A nanobody against a Myxococcota DUF2325 domain

The target is a DUF2325 domain-containing protein from Myxococcota.

Target sequence: MRVGIVGGLDRSEQSYQRAVRAMGHELEHHTGYMRGHASLELERLVDRSDLVVIVTEVNSHGAVQTTRRLLRERSRPAVLVRKLGLSRLVALVEDHASALAAAPGR

Starting nanobody: QVQLQESGGGLVQPGGSLRLSCAASGFTISSHSMSWVRQAPEKGLEWVSTILKLGGTKYYKDSVKGRFTVSRDNAKNTLYLQMNSLKPEDAAQYYCARVRPTSRPSGRGGFDLRGQGTQVTVSS

Co-folded model of the target and the binder:
Amino acid sequence: MRVGIVGGLDRSEQSYQRAVRAMGHELEHHTGYMRGHASLELERLVDRSDLVVIVTEVNSHGAVQTTRRLLRERSRPAVLVRKLGLSRLVALVEDHASALAAAPGR
Amino acid sequence: QVQLQESGGGLVQPGGSLRLSCAASGFTISSHSMSWVRQAPEKGLEWVSTILKLGGTKYYKDSVKGRFTVSRDNAKNTLYLQMNSLKPEDAAQYYCARVRPTSRPSGRGGFDLRGQGTQVTVSS
């Protein structure tokens, strides 16, 4: 499973990567900082990811809104959390991985 | 004893609606991710929808998105599937199932509990 995280602290990325890779999954992180290509970057992240987690405490309004729109357009759930600690990330990954393993068709 | 009991199946016309229920006993439904699966003649078991234990996130098979809604009532310990705009292709035996936890990517889905099912028939 590929996990996309939008927002959160930049310094947390390495520990997120380690934990998700130890579970046998992959992680991509977008800071939530909006620049000239931000909509395309977010669209690519959404399309590459099986699970998208939006961290709202450390994010930009534009990134949250754009990511939610992209997921809605694709009829995909938005997973929003205020803070994303390591234990919560592991629990979310396990829960969503279990759901995907029980539903192998897209 | 731990069990799941489905109900609410029946015969409907195309475009009609049904609400399936799945009563859980012997465990707390909100502590597990739960799925609806179905089996039609000549086809294997087909996943329909899942509601996750964390945050109640919902996933749907593409062919039912916008028509089906999964939900649960924790006070009644019951899982529901609201089926609208039913098509002949939706005719099947419908089962609720409890998702087996796994943290690893796996080529196999798993359920550790399943009910006896309820029949949905869509007349042409």
């Amino acid at each position: 499973m590929r996990v996309g995280i939008v927002g959160g602290l930049d310094r947390s990325e390495q520990s997120y990567q380690r934990a998700v890779r130890a579970m046998g999954h992959e992680l991509e992180h977008h800071t939530g900082y909006m620049r000239g290509h931000a909509s395309l970057e977010l669209e690519r992240l959404v399309d590459r990811s099986d699970l998208v987690v939006i961290v709202t405490e450390v994010n930009s309004h534009g990134a949250v809104q754009t990511t939610r729109r992209l997921l809605r357009e694709r009829s995909r759930p938005a997973v929003l959390v205020r803070k994303l600690g390591l234990s919560r990330l592991v629990a979310l990954v396990e829960d969503h991985a279990s759901a995907l393993a029980a539903a192998p068709g897209r | 004893q731990v069990q799941l009991q489905e109900s609410g199946g029946g015969l409907v016309q195309p475009g009609g609606s049904l609400r399936l229920s799945c009563a859980a006993s012997g465990f707390t439904i909100s502590s597990h991710s739960m799925s609806w699966v179905r089996q039609a003649p000549e086809k294997g078991l087909e996943w329909v929808s899942t509601i996750l234990k964390l945050g109640g996130t919902k996933y749907y098979k593409d062919s039912v998105k916008g028509r089906f809604t999964v939900s649960r009532d924790n006070a009644k310990n019951t899982l529901y599937l609201q089926m609208n705009s039913l098509k002949p292709e939706d005719a099947a035996q419908y089962y609720c199932a409890r998702v087996r936890p796994t943290s690893r990517p796996s080529g196999r889905g798993g359920f550790d509990l399943r009910g006896q099912g309820t029949q949905v028939t869509v007349s042409s």

Every structure and binding effect here is a prediction model's guess, presumably a sensible one, and none is measured.

Step 1 makes three substitutions in the nanobody, K53→V, Y59→F and G109→N, and predicted binding is greatly reduced. At the start, K53 rests against target D95, Y59 lies on target P77 and H96 and hydrogen-bonds to the histidine, and G109 grazes target A101 and A102. The variant cannot be placed reliably on the target, so the cause stays open.

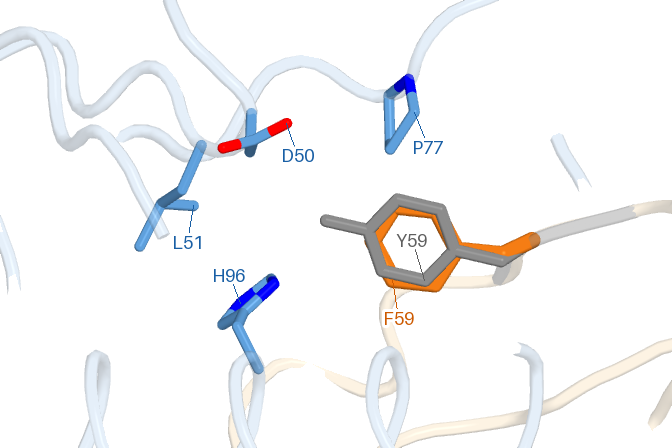
Y59→F near target D50, L51, P77 and H96, with the old side chain gray, the new one orange and target residues blue. Each close-up shows one of several predicted models, with close polar atoms joined by dashes; the text goes by what most predictions agree on, which may be fewer bonds.

Step 2 tries G109→Q alone, and the variant is predicted to bind far more weakly, with no dependable pose. Since this CDR3 glycine hardly meets the target, it may matter by allowing a backbone turn or a close approach that a side chain would hinder.

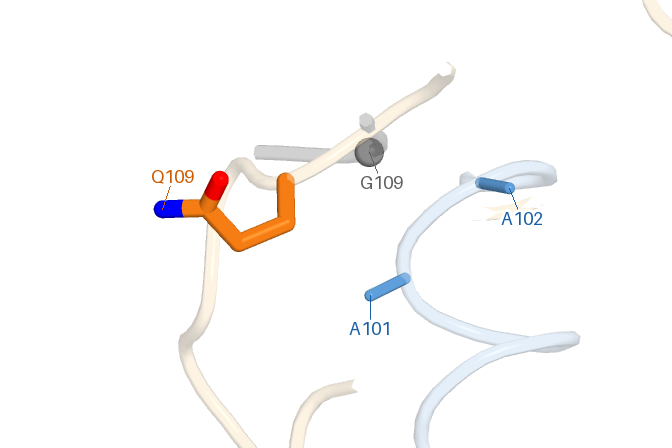
G109→Q beside target A101 and A102.

Step 3 pairs L54→H with P105→Y, which is computed to be strongly unfavorable. L54 in CDR2 covers target A91, L92 and D95, while P105 in CDR3 sits against target G24 and H25. A polar ring may suit the first patch poorly, or tyrosine may crowd the second, but no trustworthy complex emerges to test either idea.

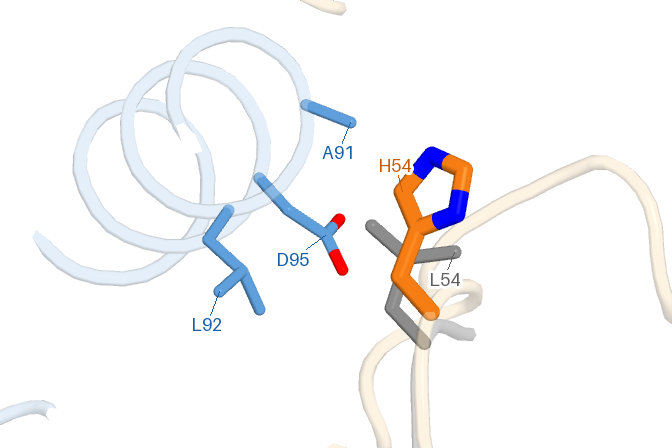
L54→H beside target A91, L92 and D95.

In step 4, S33→D, L52→K and R100→L sharply reduce predicted binding. Beforehand, S33 hydrogen-bonds to target D95, L52 lies along target D95, H96 and A99, and R100 brushes target S98. An aspartate facing target D95 could be repelled, though the variant's placement is too uncertain to show it.

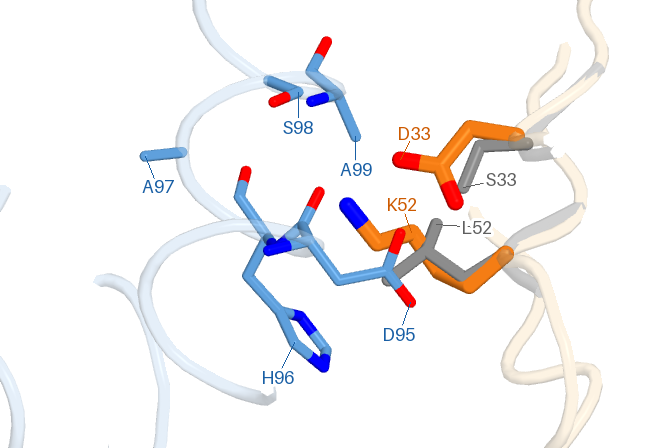
L52→K and S33→D along target D95 to A99.

Step 5, with L52→R and F111→Y, is predicted to bind much more weakly. The leucine on the target helix becomes long and charged, and the ring against target A102 gains a hydroxyl. Arginine is the more drastic change, but without a settled pose the two cannot be separated.

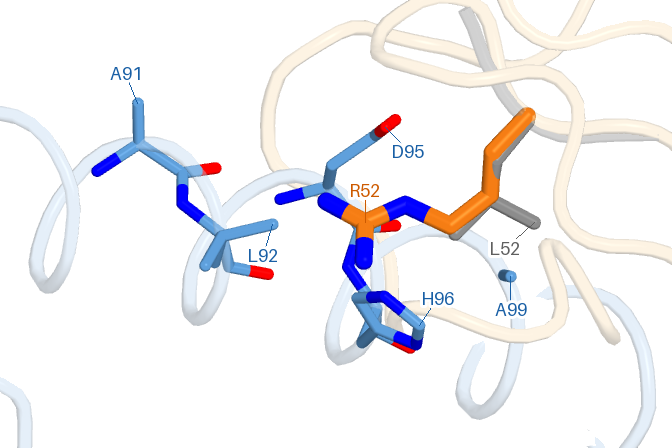
L52→R near target A91, L92, D95, H96 and A99.

Step 6 makes V99→E, and the change is computed to be highly unfavorable. The valine in CDR3 fits against target S98 and A102, and the variant finds no convincing position. These small, uncharged neighbors probably offer little room or compensation for a carboxylate. The starting design remains the running best.

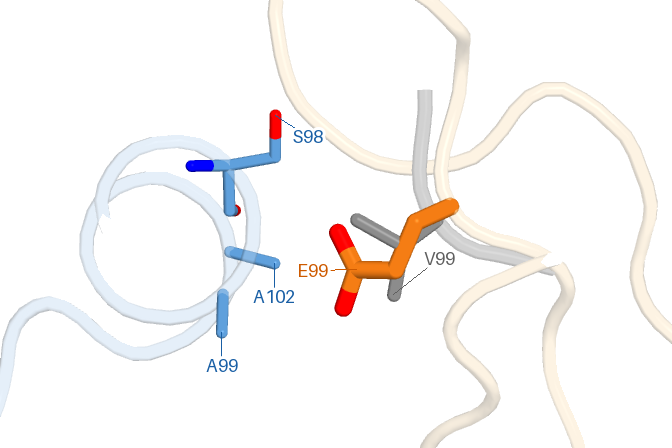
V99→E beside target S98, A99 and A102.

Step 7 combines G55→D and F111→Y, and predicted binding is improved. Where glycine has no steady contact, D55 hydrogen-bonds to target H96, despite the nearby negative charge of target D95. Y111 stays against target A102 and adds a hydrogen bond to its backbone. Elsewhere in the nanobody, K53 gains a salt bridge to target D95 and Y59 reaches target L100, while S103 loses a backbone hydrogen bond to target H25. Either substitution could be responsible, and both enter the running best.

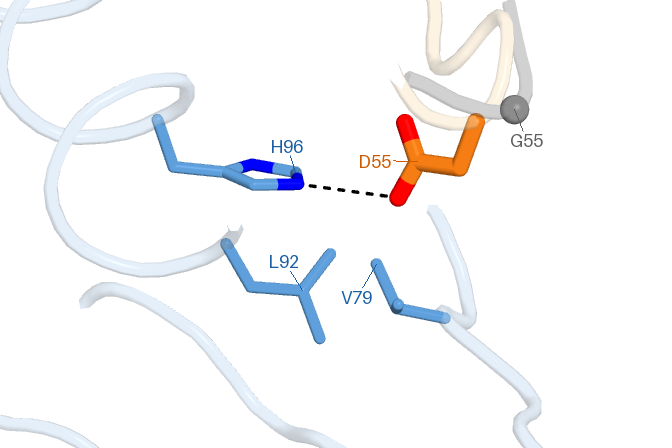
G55→D near target V79, L92 and H96.

With T50→M and R104→N in step 8, the nanobody is predicted to bind far more weakly. Methionine turns a faint touch on target A99 into packing against A99 and A102, while N104 gives up arginine's light contact with target A22, M23 and H25. The K53 salt bridge, the D55 hydrogen bond and Y59's contact with target L100 all disappear. The bulkier residue at 50 may win its own contacts by displacing the rest of CDR2.

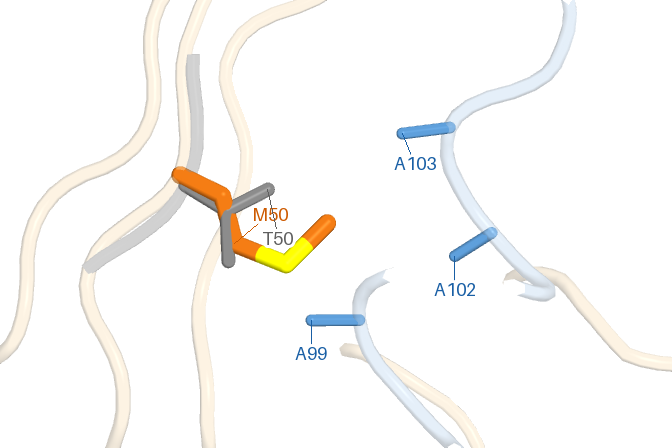
T50→M beside target A99, A102 and A103.

Step 9 introduces R104→H and P105→L, leaving predicted binding essentially unchanged. H104 only skims target M23, and L105 packs against that methionine in place of target G24 and H25. One contact seems to substitute for another, and the pair is not kept.

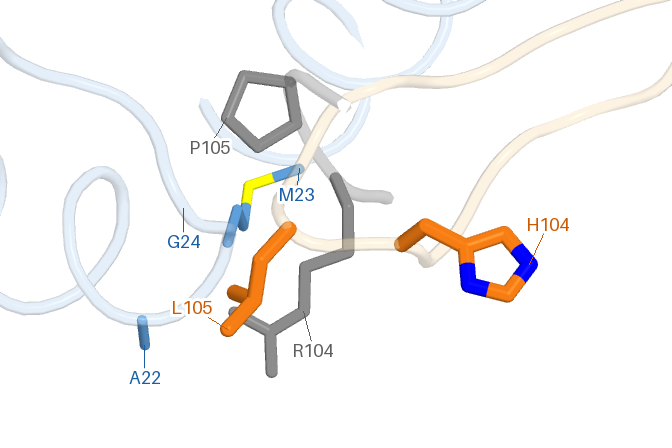
P105→L and R104→H near target A22, M23 and G24.

Step 10 brings D55→N, G109→V and Y111→W, a set computed to be very unfavorable. It neutralizes a partner of target H96, enlarges the ring on target A102 and replaces the CDR3 glycine. No reliable complex results, as with both earlier replacements of G109, which makes the valine a reasonable suspect.

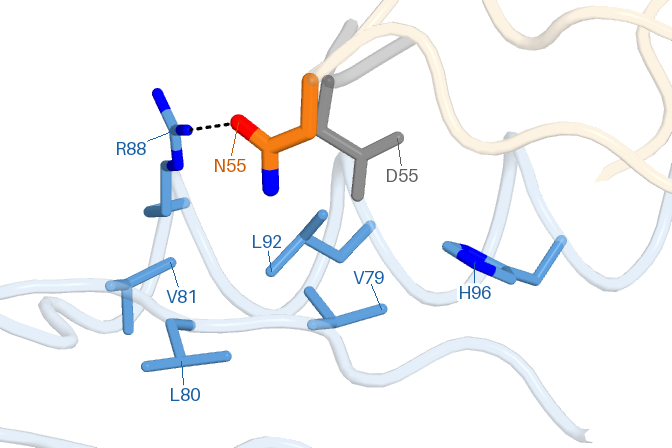
D55→N near target V79, L80, V81, R88, L92 and H96.

After P105→R and Y111→F in step 11, predicted binding is about the same. R105 lets go of target G24 and H25, and F111 retains the packing on target A102 without the hydrogen bond. Neither the proline's contacts nor the hydroxyl appears essential, which hints that D55 matters more in step 7. The running best stays as it is.

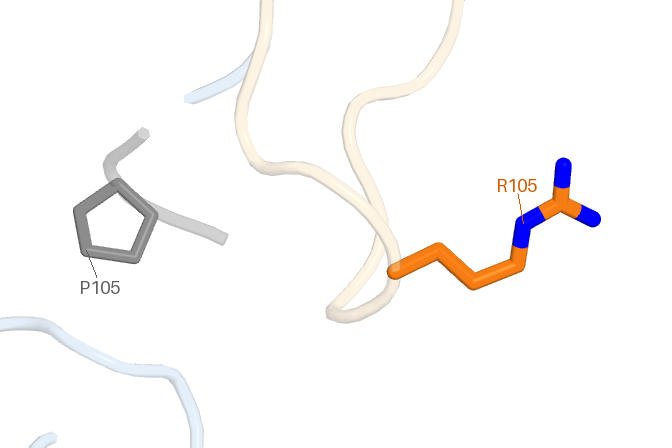
P105→R, with no target residue close enough to draw.

Step 12 tests Y59→F with S103→I, and predicted binding is reduced. I103 turns glancing contacts into packing on target M23 and E94 and a backbone hydrogen bond to target H25. F59 stays on target P77 and H96 but loses its hydrogen bond and its reach to target L100. Nanobody D55 also loses its bond to target H96, and L52 leaves target A99. Stripping the histidine of both polar partners plausibly outweighs the gains in CDR3.

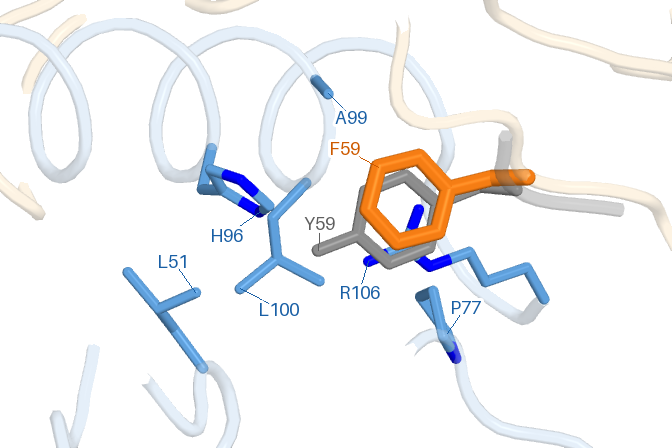
Y59→F among target L51, P77, H96, A99, L100 and R106.

Step 13 makes L52→V alone, and the design is predicted to bind more tightly. Valine keeps target D95 and H96 but no longer reaches target A99, which nanobody T50 now covers. Nanobody S103 regains its hydrogen bond to target H25 and its packing on target E94. Target D95 loses its bond from nanobody S33, but is no longer close to the like charge of D55. The shorter side chain seems to let its neighbors settle more comfortably, and V52 is carried forward.

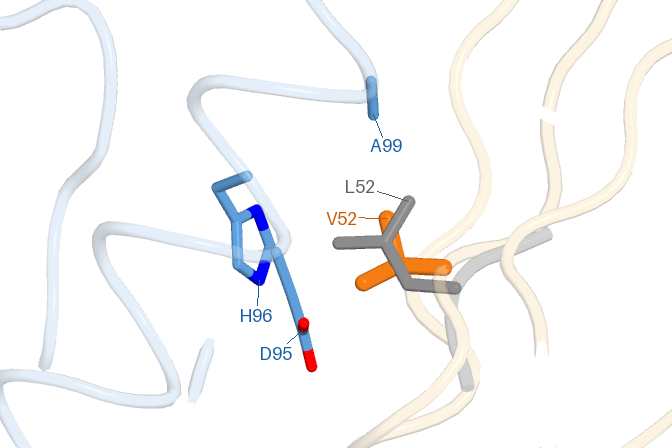
L52→V beside target D95, H96 and A99.

Step 14 joins T102→I, P105→A and Y111→F, and the combination is computed to be favorable. I102 preserves threonine's packing and backbone hydrogen bond at target S98 and extends to target A97. A105 stays on target G24 and H25 and adds a backbone-to-backbone hydrogen bond with target M23, perhaps because alanine has the amide hydrogen that proline lacks. In exchange, F111 loses the bond to target A102, S103 its hold on target H25 and E94, and R104 a bond to the target M23 backbone. All three substitutions enter the running best, with their separate contributions unknown.

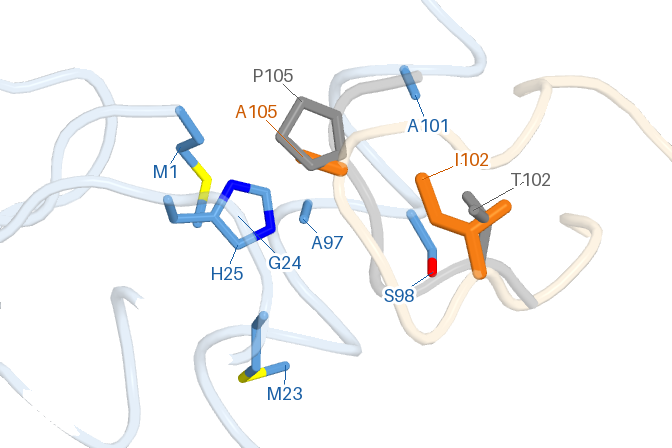
T102→I and P105→A near target M23, G24, H25, A97 and S98.

Step 15, carrying S33→M, L54→F and R104→K, is predicted to bind more weakly. M33 now lies on target D95 and A99, and F54 adds target R88 and D95 to leucine's contacts with A91 and L92. However, K104 has no steady partner, and nanobody A105 loses its grip on target M23, G24 and H25. Extra bulk against the helix may tilt CDR3 away from that patch.

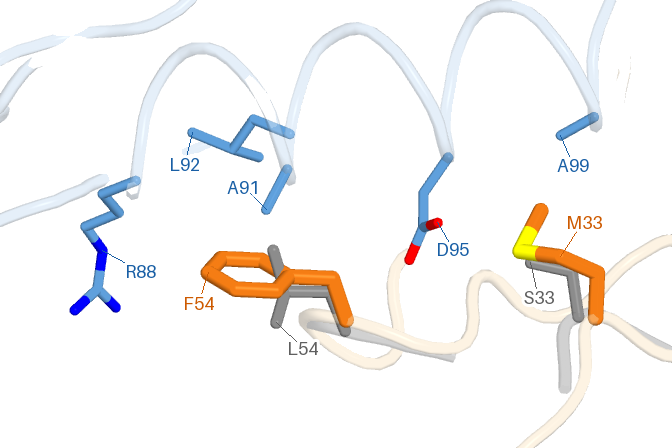
L54→F and S33→M near target R88, A91, L92, D95 and A99.

Step 16 makes R108→K, with no appreciable change in predicted binding. Both side chains are positive and neither steadily engages the target, so the running best keeps its arginine.

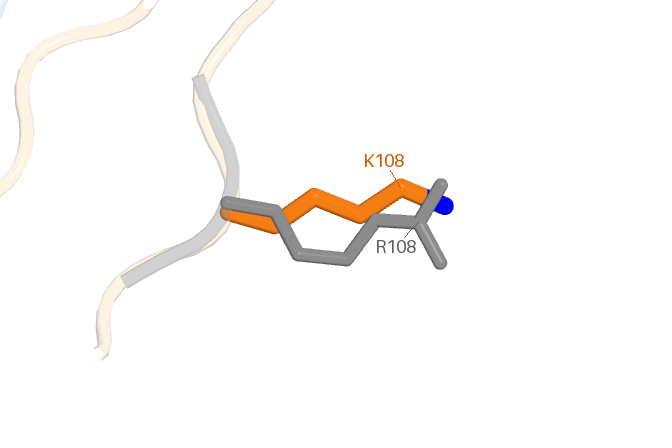
R108→K, with no target residue near enough to show.

In step 17, L54→F, Y59→N and A105→E greatly reduce predicted binding. F54 again spreads toward target R88 and D95, but N59 only grazes target P77, giving up tyrosine's contacts with target H96 and L100. E105 loses the patch at target M23 to H25, and nanobody T50 leaves target A99. The missing tyrosine is a likely cause, since position 105 loses contact at little apparent cost in step 11.

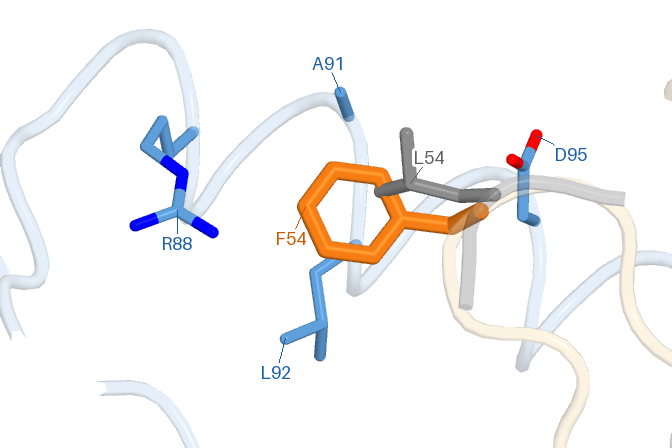
L54→F beside target R88, A91, L92 and D95.

Step 18 pairs S33→F with T57→A and is computed to be strongly unfavorable. In the running best, S33 is just within reach of target D95, and T57 sits against target P77 and H96. Crowding at the first position or a gap at the second could explain the result, but the variant has no credible pose to inspect.

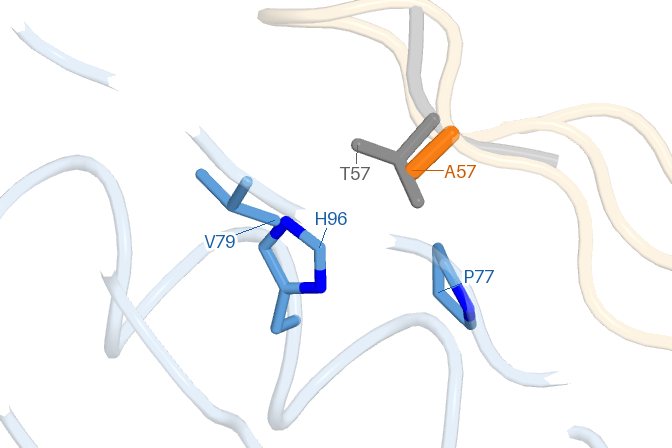
T57→A near target P77, V79 and H96.

The best design overall comes from step 14 and is predicted to bind far more tightly than the start, with a confidently modelled interface. It carries L52→V, G55→D, T102→I and P105→A, and position 111 is back to phenylalanine.

Final nanobody: QVQLQESGGGLVQPGGSLRLSCAASGFTISSHSMSWVRQAPEKGLEWVSTIVKLDGTKYYKDSVKGRFTVSRDNAKNTLYLQMNSLKPEDAAQYYCARVRPISRASGRGGFDLRGQGTQVTVSS

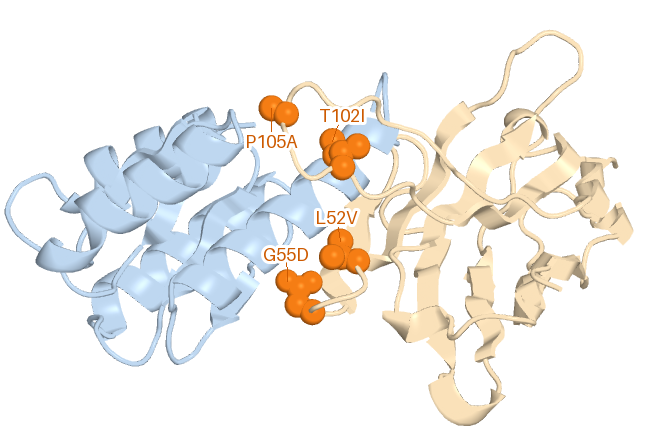
The whole final complex, with the target pale blue, the nanobody pale orange and side chains that differ from the start as orange spheres.

The predictions favor a binder that lies closely along the target helix from A91 to A102, with CDR2 gathered around target D95 and H96. On the nanobody, that means a positive K53 for the aspartate, hydrogen-bonding D55 and Y59 for the histidine, and compact packing from T50, V52, L54 and T57. Valine at 52 is the only improvement isolated by a single substitution. In CDR3, they favor nonpolar V99, I102 and F111 against target A97, S98 and A102. Nanobody A105 meets target M23 to H25, though that position appears more tolerant. From the framework, W47 meets target A103 and R106, and K65 meets target S75.

The predictions argue most directly against glutamate at nanobody position 99 and against replacing G109. With less certainty, because the substitutions come in groups, they also disfavor bulk at 33, 50 and 54, long charged residues at 52, and removing the hydroxyl or ring of Y59. In these models, the contacts that a larger side chain gains often come with losses elsewhere in the interface.